# A minibinder against ribonuclease H

The target is ribonuclease H from unclassified Candidatus Peregrinibacteria, possibly a single domain of the protein.

Target sequence: MISMDDVIEVFTDGSSLGNPGPGGFAAILRYKGKEKIISGGEPETTNNRMEMRAVISALKAIKNKNIPVKIYSDSSLIVNTMNDGWKKKKNVDLWEDLAKAAHGLKITWHWVRGHANHPENNRVDAIAVAAAKKQKKRR

Starting minibinder: MDIYYFFYKLFIKILMEKGFDPDDINNMTKMFMKELDKRGIKNLDEALKLMAETIEKYKKMQQ

Backbone model:
Amino acid sequence: MISMDDVIEVFTDGSSLGNPGPGGFAAILRYKGKEKIISGGEPETTNNRMEMRAVISALKAIKNKNIPVKIYSDSSLIVNTMNDGWKKKKNVDLWEDLAKAAHGLKITWHWVRGHANHPENNRVDAIAVAAAKKQKKRR
Amino acid sequence: MDIYYFFYKLFIKILMEKGFDPDDINNMTKMFMKELDKRGIKNLDEALKLMAETIEKYKKMQQ
Repeated sequence: MISMDDVIEVFTDGSSLGNPGPGGFAAILRYKGKEKIISGGEPETTNNRMEMRAVISALKAIKNKNIPVKIYSDSSLIVNTMNDGWKKKKNVDLWEDLAKAAHGLKITWHWVRGHANHPENNRVDAIAVAAAKKQKKRR
Repeated sequence: MDIYYFFYKLFIKILMEKGFDPDDINNMTKMFMKELDKRGIKNLDEALKLMAETIEKYKKMQQ
């Protein structure tokens, strides 16, 4: 079925196995019935940083800046910073990267409750957790 | 409005009034929402008790 909405839906999540520790991020981009999955990780990071990298990576993948983008995240840090102008006290490097990736895009930011009745956010959480586990170092 | 969304917004307001920075608010709201869901709390009095519990737990983790 082809979506009648001319909007890119983006579902993002990040996870870490310690704070700091091995971390992973994931994004699912949905547009007109098609899906793209992005994931990655770092061996030593935080949950807040992985949540931000998920968004940054998704935005970088969007080439047509004329299509509106809806970002769904369970990060109050990201959603409230972008919607309500909260202070950017930590991870300034990633806030700069996010600003660059968002440049020219028509973005709305939507908070979702994690692990609830949002199947796409549950799915992206599982991908992020799997990516974090891949970053675990051998001992 | 979802009752859990109401609890989420209320907790954020409380944390902002207490002067927590955005990164701490994010960490505490995730802790709170996860435990709220796990316990099946739908009562305001229980939610408020969990909010206080979450703040104290978070402060101890930062020591």

No experimental measurements are involved, so all structures and effects on binding described here are computational predictions.

## The helix faces and the target's acidic patch

The first candidate is Tyr8Arg, in the binder's first helix. The tyrosine lies against target Ser76 and Trp111 and hydrogen-bonds to the latter. This mutation is predicted to strengthen binding and becomes the template. Arginine stays against Trp111 and hydrogen-bonds to target Ser76 and Asn80, although binder Asn26 and Thr29 lose bonds to Ser76 and binder Met33 leaves Trp111. Its long stem and polar tip probably suit a site where an aromatic ring adjoins polar side chains.

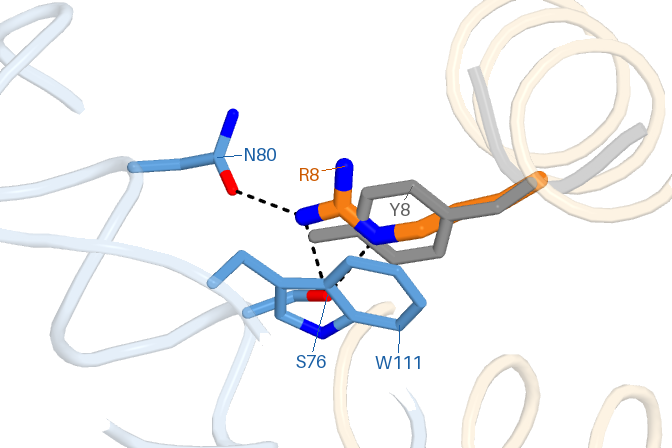
Tyr8Arg with target Ser76, Asn80 and Trp111; in the close-ups, the old side chain is gray, the new one orange and target residues blue. Each close-up shows one of several predicted models, with close polar atoms joined by dashes; the text counts only contacts that most of the models share.

Lys30Glu, in the binder's second helix, replaces a lysine that forms salt bridges with target Asp13, Glu51 and Asp74. Predicted affinity is far lower. Glutamate puts a negative charge beside Glu51, and other contacts go too, including binder Asn26's hydrogen bond to that residue. Repulsion at an acidic patch is the likely cause.

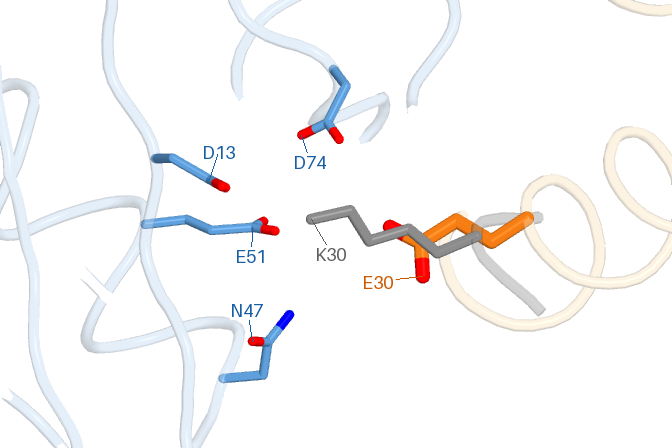
Lys30Glu with target Asp13, Asn47, Glu51 and Asp74.

Phe6Tyr adds a hydroxyl to a first-helix residue that has no lasting contact with the target. The change is predicted to be neutral, and the template stays as it is. Tyrosine makes no consistent contact either, which presumably explains the indifference, though binder Met33 returns to target Trp111.

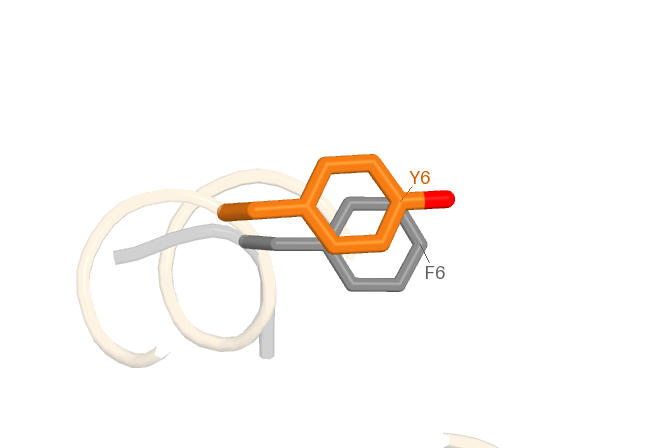
Phe6Tyr, with no target residue near enough to be drawn.

## The start of the second helix

Binder Asp23 hydrogen-bonds to target Asn48 and Asn91 and rests against Leu77 and Lys90. With Asp23Lys, the candidate is a much poorer predicted binder. It has no reliable modelled placement, so its new contacts are unknown. Lysine cannot accept hydrogen bonds as aspartate does, and it would probably bring a positive charge close to target Lys90.

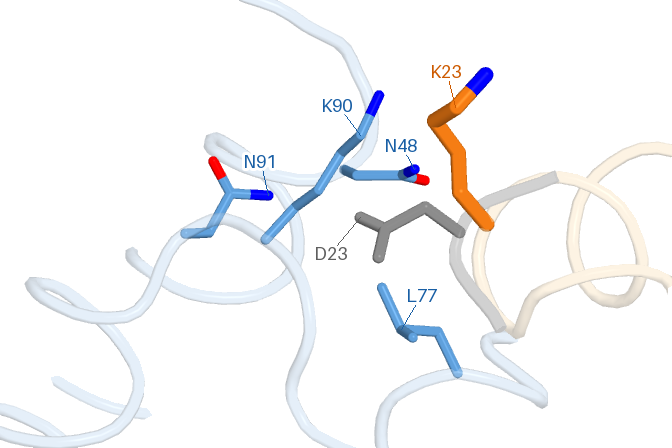
Asp23Lys with target Asn48, Leu77, Lys90 and Asn91.

One turn along, Asn26Tyr replaces an amide that hydrogen-bonds to target Asn48 and Glu51 and to the backbone of Ser76 and Leu77, while also touching the Leu77 side chain. The mutation is predicted to be strongly deleterious. The binder's position becomes uncertain, plausibly because a large ring can neither fit this space nor reproduce the amide's bonds.

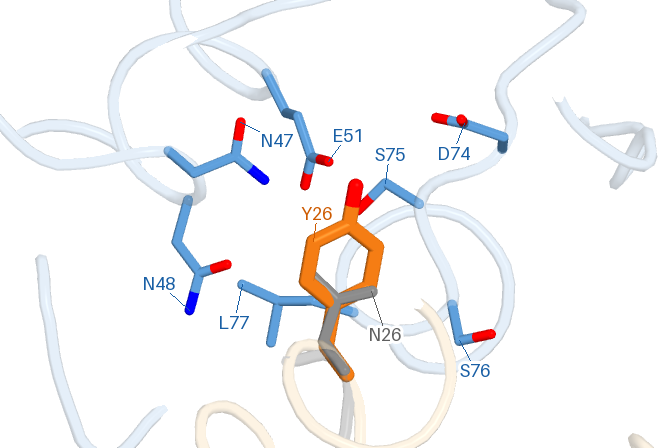
Asn26Tyr, laid onto the earlier design's pose, with target Asn48, Glu51, Ser76 and Leu77 among the residues drawn.

Asn26Gln lengthens that same hydrogen-bonding side chain by one methylene. It is predicted to weaken binding greatly. Glutamine touches target Ser75, Ser76 and Leu77 and keeps the backbone bonds, but loses those to Asn48 and Glu51. The salt bridges from binder Lys30 to target Asp74 and from binder Asp21 to target Lys90 also disappear. The site appears to need an amide at just the reach of asparagine.

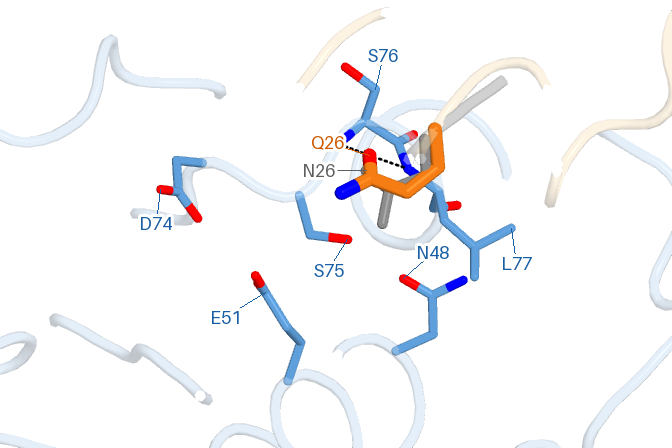
Asn26Gln with target Asn48, Glu51, Asp74, Ser75, Ser76 and Leu77.

## Around target Trp86 and Arg113

Met16Leu alters a residue in the binder's first helix that leans on target Trp86. Predicted affinity is higher, and the leucine joins Arg8 in the template. It keeps the Trp86 contact, while binder Met33 regains target Trp111. That return also occurs with the neutral Phe6Tyr, so it is a weak explanation. Perhaps leucine, being less flexible than methionine, settles against the indole at lower cost.

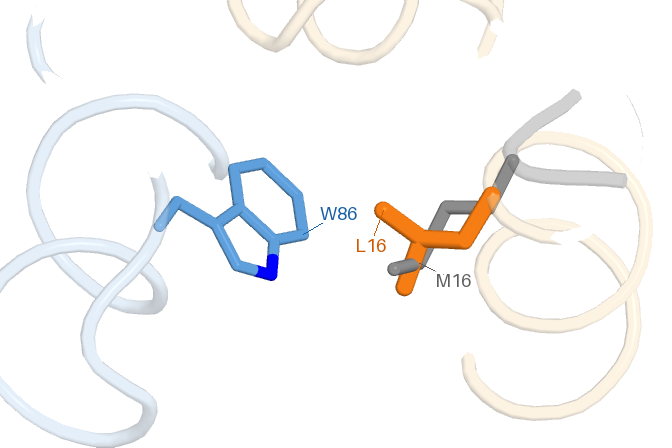
Met16Leu with target Trp86.

Farther along the second helix, Asp37Glu extends a binder side chain that forms a salt bridge with target Arg113. Predicted affinity is essentially unchanged, and the template retains aspartate. Glutamate makes the same bridge, suggesting that the flexible arginine can meet a carboxylate at either length.

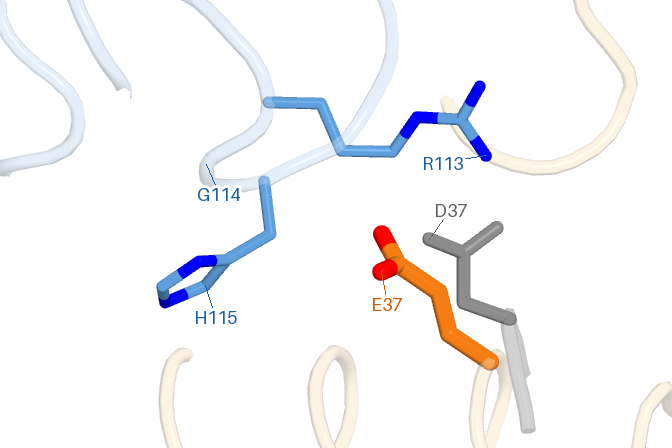
Asp37Glu with target Arg113, Gly114 and His115.

Binder Pro22 sits at the beginning of the second helix, against target Trp86. The mutation Pro22Trp is predicted to weaken binding severely. No dependable arrangement of the complex emerges. Tryptophan may be too bulky here, and it also gives up the backbone restraint that makes proline a good helix starter.

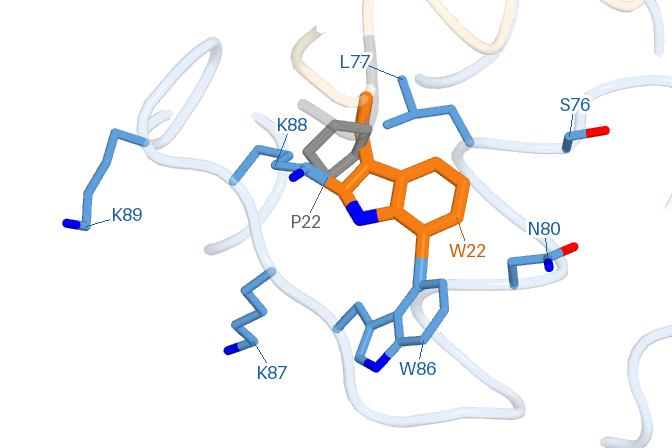
Pro22Trp with target Leu77, Trp86 and Lys89 among the residues drawn.

## Beside target Leu77

Asn26Leu puts a nonpolar side chain of similar size in place of the binder amide that links target Asn48, Glu51 and the Ser76–Leu77 backbone. This candidate is a far poorer predicted binder, and its position on the target cannot be modelled with confidence. Leucine would leave those polar groups without their partner. Together with the tyrosine and glutamine results, this suggests that both size and hydrogen-bond geometry matter.

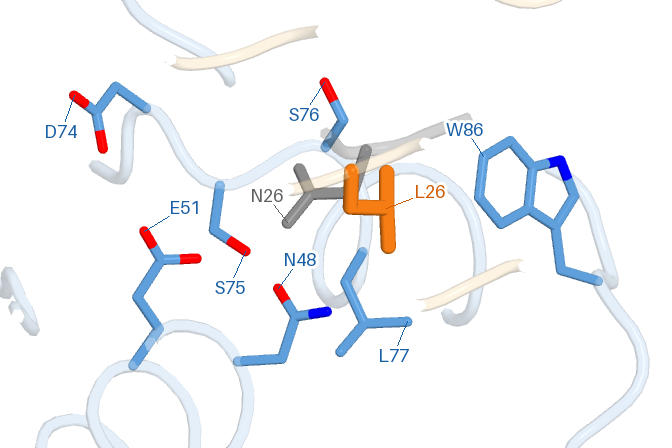
Asn26Leu with target Asn48, Glu51, Ser76 and Leu77 among the residues drawn.

Pro22Ile exchanges the binder's proline against target Trp86 for a branched hydrophobic residue. The effect is predicted to be deleterious, though less so than with tryptophan. Isoleucine touches both Trp86 and Leu77 of the target. Binder Asp23 loses its own Leu77 contact but gains a backbone hydrogen bond to target Asn48, and binder Asn27 bonds to target Asn47. The added contacts do not account for the decline; proline's compact, rigid shape may matter more.

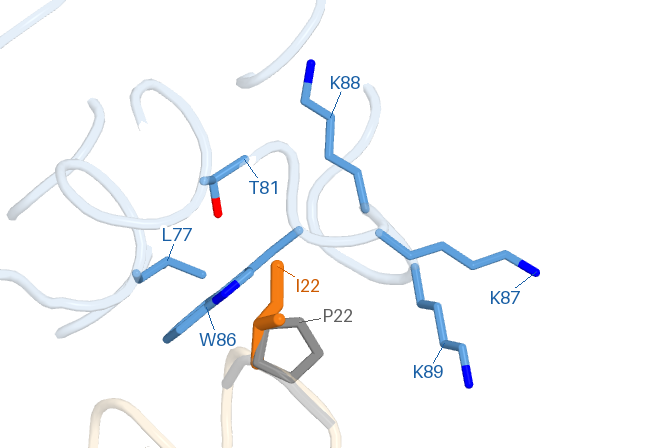
Pro22Ile with target Leu77, Trp86 and Lys89 among the residues drawn.

## The first helix and the target's tryptophans

Arg8Tyr restores the original residue where the template's arginine hydrogen-bonds to target Ser76 and Asn80 and lies against Trp111. Predicted affinity is lower, in agreement with the first candidate. Yet tyrosine now bonds to the same partners and still touches Trp111, and binder Thr29 recovers its bond to Ser76. The contacts alone therefore do not explain arginine's advantage, which could come from its flexibility or from a cation's attraction to the indole.

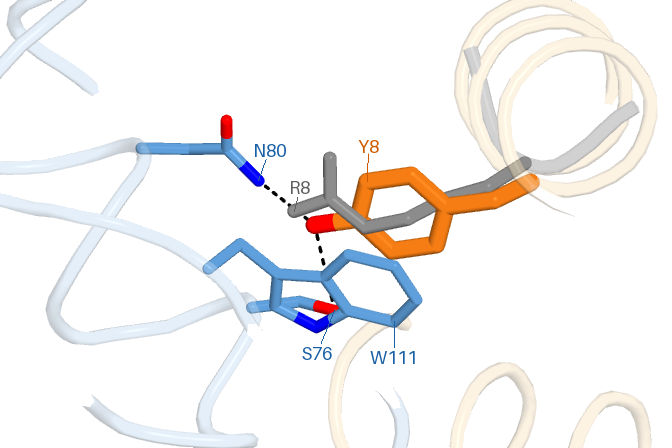
Arg8Tyr with target Ser76, Asn80 and Trp111.

Arg8Asp puts a short, acidic side chain at that same meeting point of target Ser76, Asn80 and Trp111. It is predicted to be highly deleterious. Aspartate still touches Trp111 but bonds to neither polar residue. Binder Leu16 also leaves target Trp86, while binder Asn26 picks up a bond to target Ser75. Aspartate is probably too short to span the site, and its charge may be a further handicap.

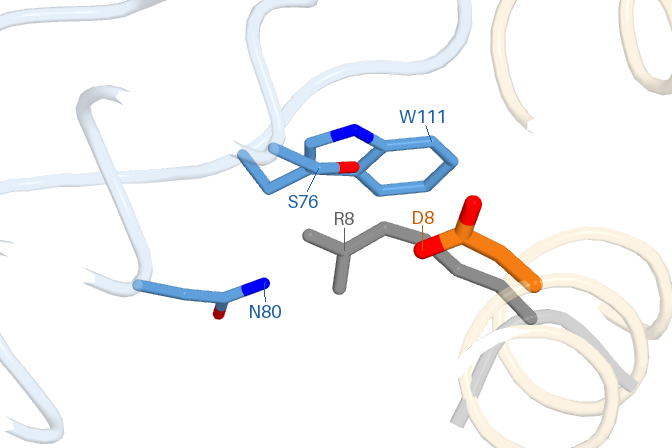
Arg8Asp with target Ser76, Asn80 and Trp111.

Leu16Val shortens the binder side chain resting on target Trp86. The result is a poorer predicted binder. Valine only grazes the ring, so it seems to lack the reach that leucine and methionine share. It is also generally less well suited to a helix.

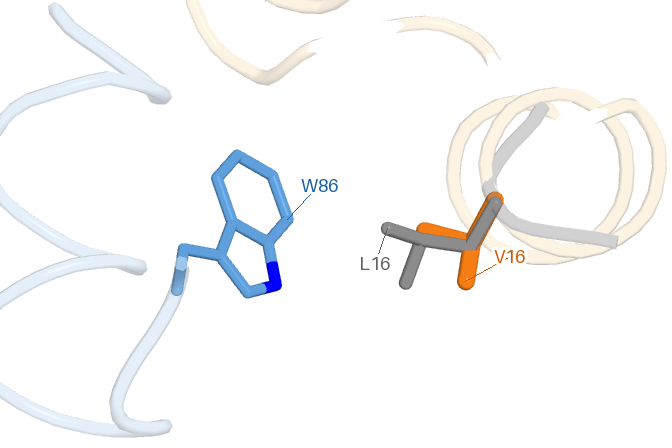
Leu16Val with target Trp86.

Arg8Gln offers a neutral amide in place of the arginine that bonds to target Ser76 and Asn80 beside Trp111. Predicted affinity is much lower. Glutamine keeps Ser76 and Trp111 but misses Asn80, and binder Leu16 and Asp23 lose their contacts with target Trp86 and Leu77, respectively. Both substitutions that miss Asn80 fare especially badly, suggesting that reach matters at position 8.

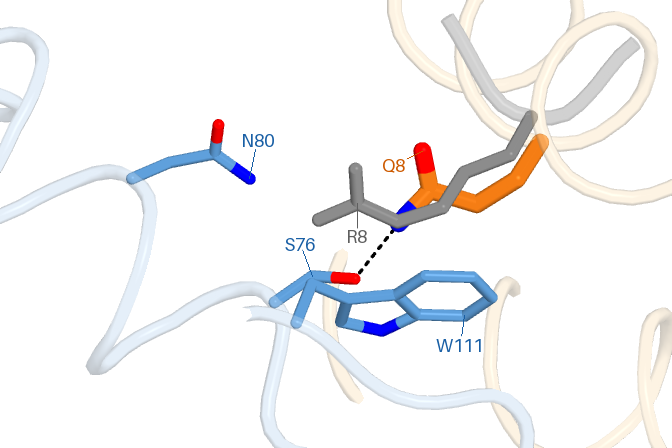
Arg8Gln with target Ser76, Asn80 and Trp111.

## The second helix across target Asn48 and Ser76

Asp23Leu removes the binder carboxylate that, in this template, hydrogen-bonds to target Asn48 and lies against Leu77 and Lys90. The mutation is predicted to weaken binding sharply. Leucine scarcely meets any of these residues. The binder also loses Leu16's contact with target Trp86, Asp21's salt bridge to target Lys90 and Asn26's bond to target Glu51. As with lysine, losing a small hydrogen-bond acceptor appears to unsettle much of the interface.

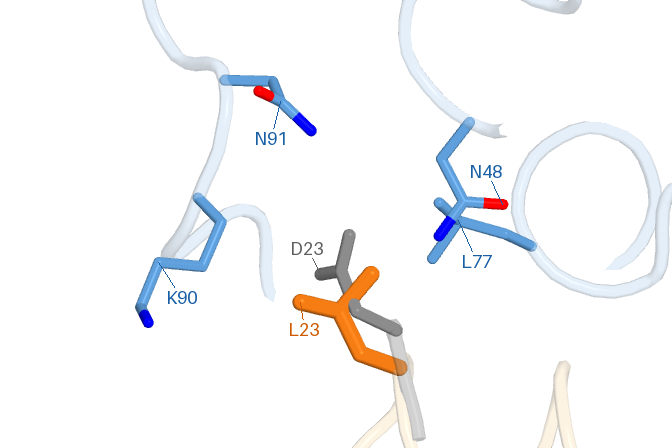
Asp23Leu with target Asn48, Leu77, Lys90 and Asn91.

Thr29Ile changes a second-helix residue that by now only brushes target Ser76. It is predicted to be beneficial and is carried into the template. Isoleucine's contact with Ser76 is just as slight, so the contacts offer no clear reason. With the hydroxyl no longer bonding to the target, a larger nonpolar group may fill space better or stabilize the binder's helix.

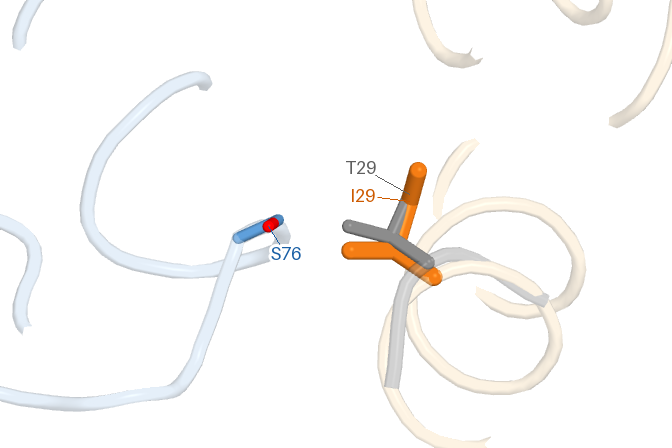
Thr29Ile with target Ser76.

Ile29Ser places a small hydroxyl side chain where the binder's isoleucine skims target Ser76. Predicted affinity is lower, and isoleucine stays. Serine likewise makes only marginal contact and gains no hydrogen bond. Isoleucine's advantage over both threonine and serine is consistent with a preference for nonpolar bulk.

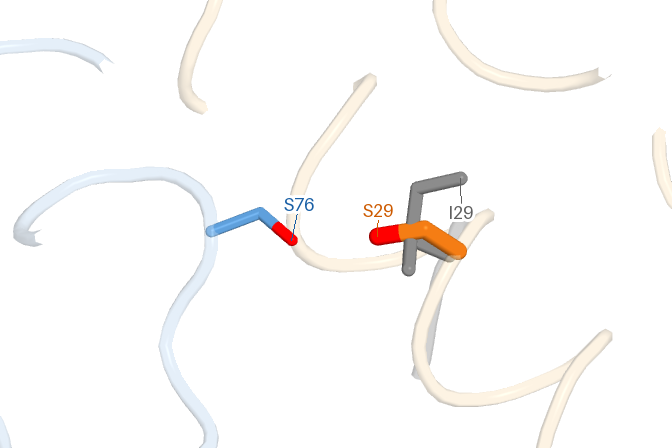
Ile29Ser with target Ser76.

## What the target wants

The best design is Tyr8Arg/Met16Leu/Thr29Ile. It is a far better predicted binder than the starting sequence, and its interface is modelled with confidence.

Final minibinder: MDIYYFFRKLFIKILLEKGFDPDDINNMIKMFMKELDKRGIKNLDEALKLMAETIEKYKKMQQ

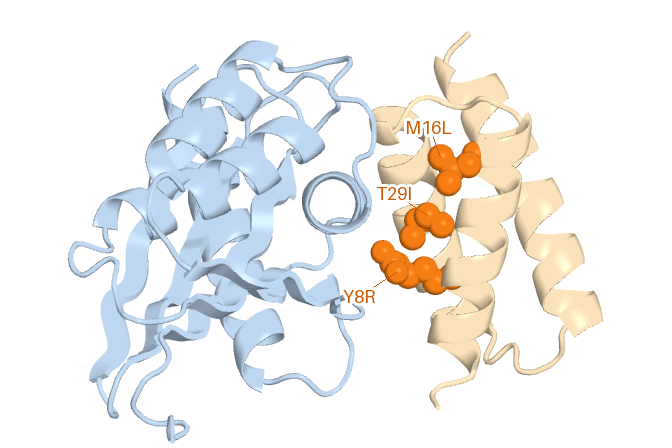
The final complex, with the target in pale blue, the binder in pale orange and the side chains that differ from the start as orange spheres.

The predictions favor a precise polar core on the binder's second helix. Asp23 supplies a short acceptor for target Asn48 and Asn91, Asn26 fits its amide among target Asn48, Glu51 and the Ser76–Leu77 backbone, and Lys30 brings positive charge to target Glu51 and Asp74. Every replacement tried at these positions carries a large predicted penalty.

Around that core, the predictions favor a long, cationic arginine at binder position 8, reaching target Ser76 and Asn80 beside Trp111. Near target Trp86 they prefer leucine at binder position 16 and compact proline at 22, although the leucine's contact comes and goes and is not evident in the final model. Isoleucine is preferred at 29, and either acidic residue at 37 can pair with target Arg113. Binder Ile12 and Ile25 against Trp86, Tyr5 and Met33 against Trp111, Asp2 and Tyr4 at Arg113, and Asp21 at Lys89 also contribute contacts, but their preferences are untested.

The changes to avoid, by these predictions, are charge reversal at binder positions 23 or 30, hydrophobic replacements at 23 or 26, even a slightly longer amide at 26, extra bulk at 22, and shorter side chains at 8, 16 or 29.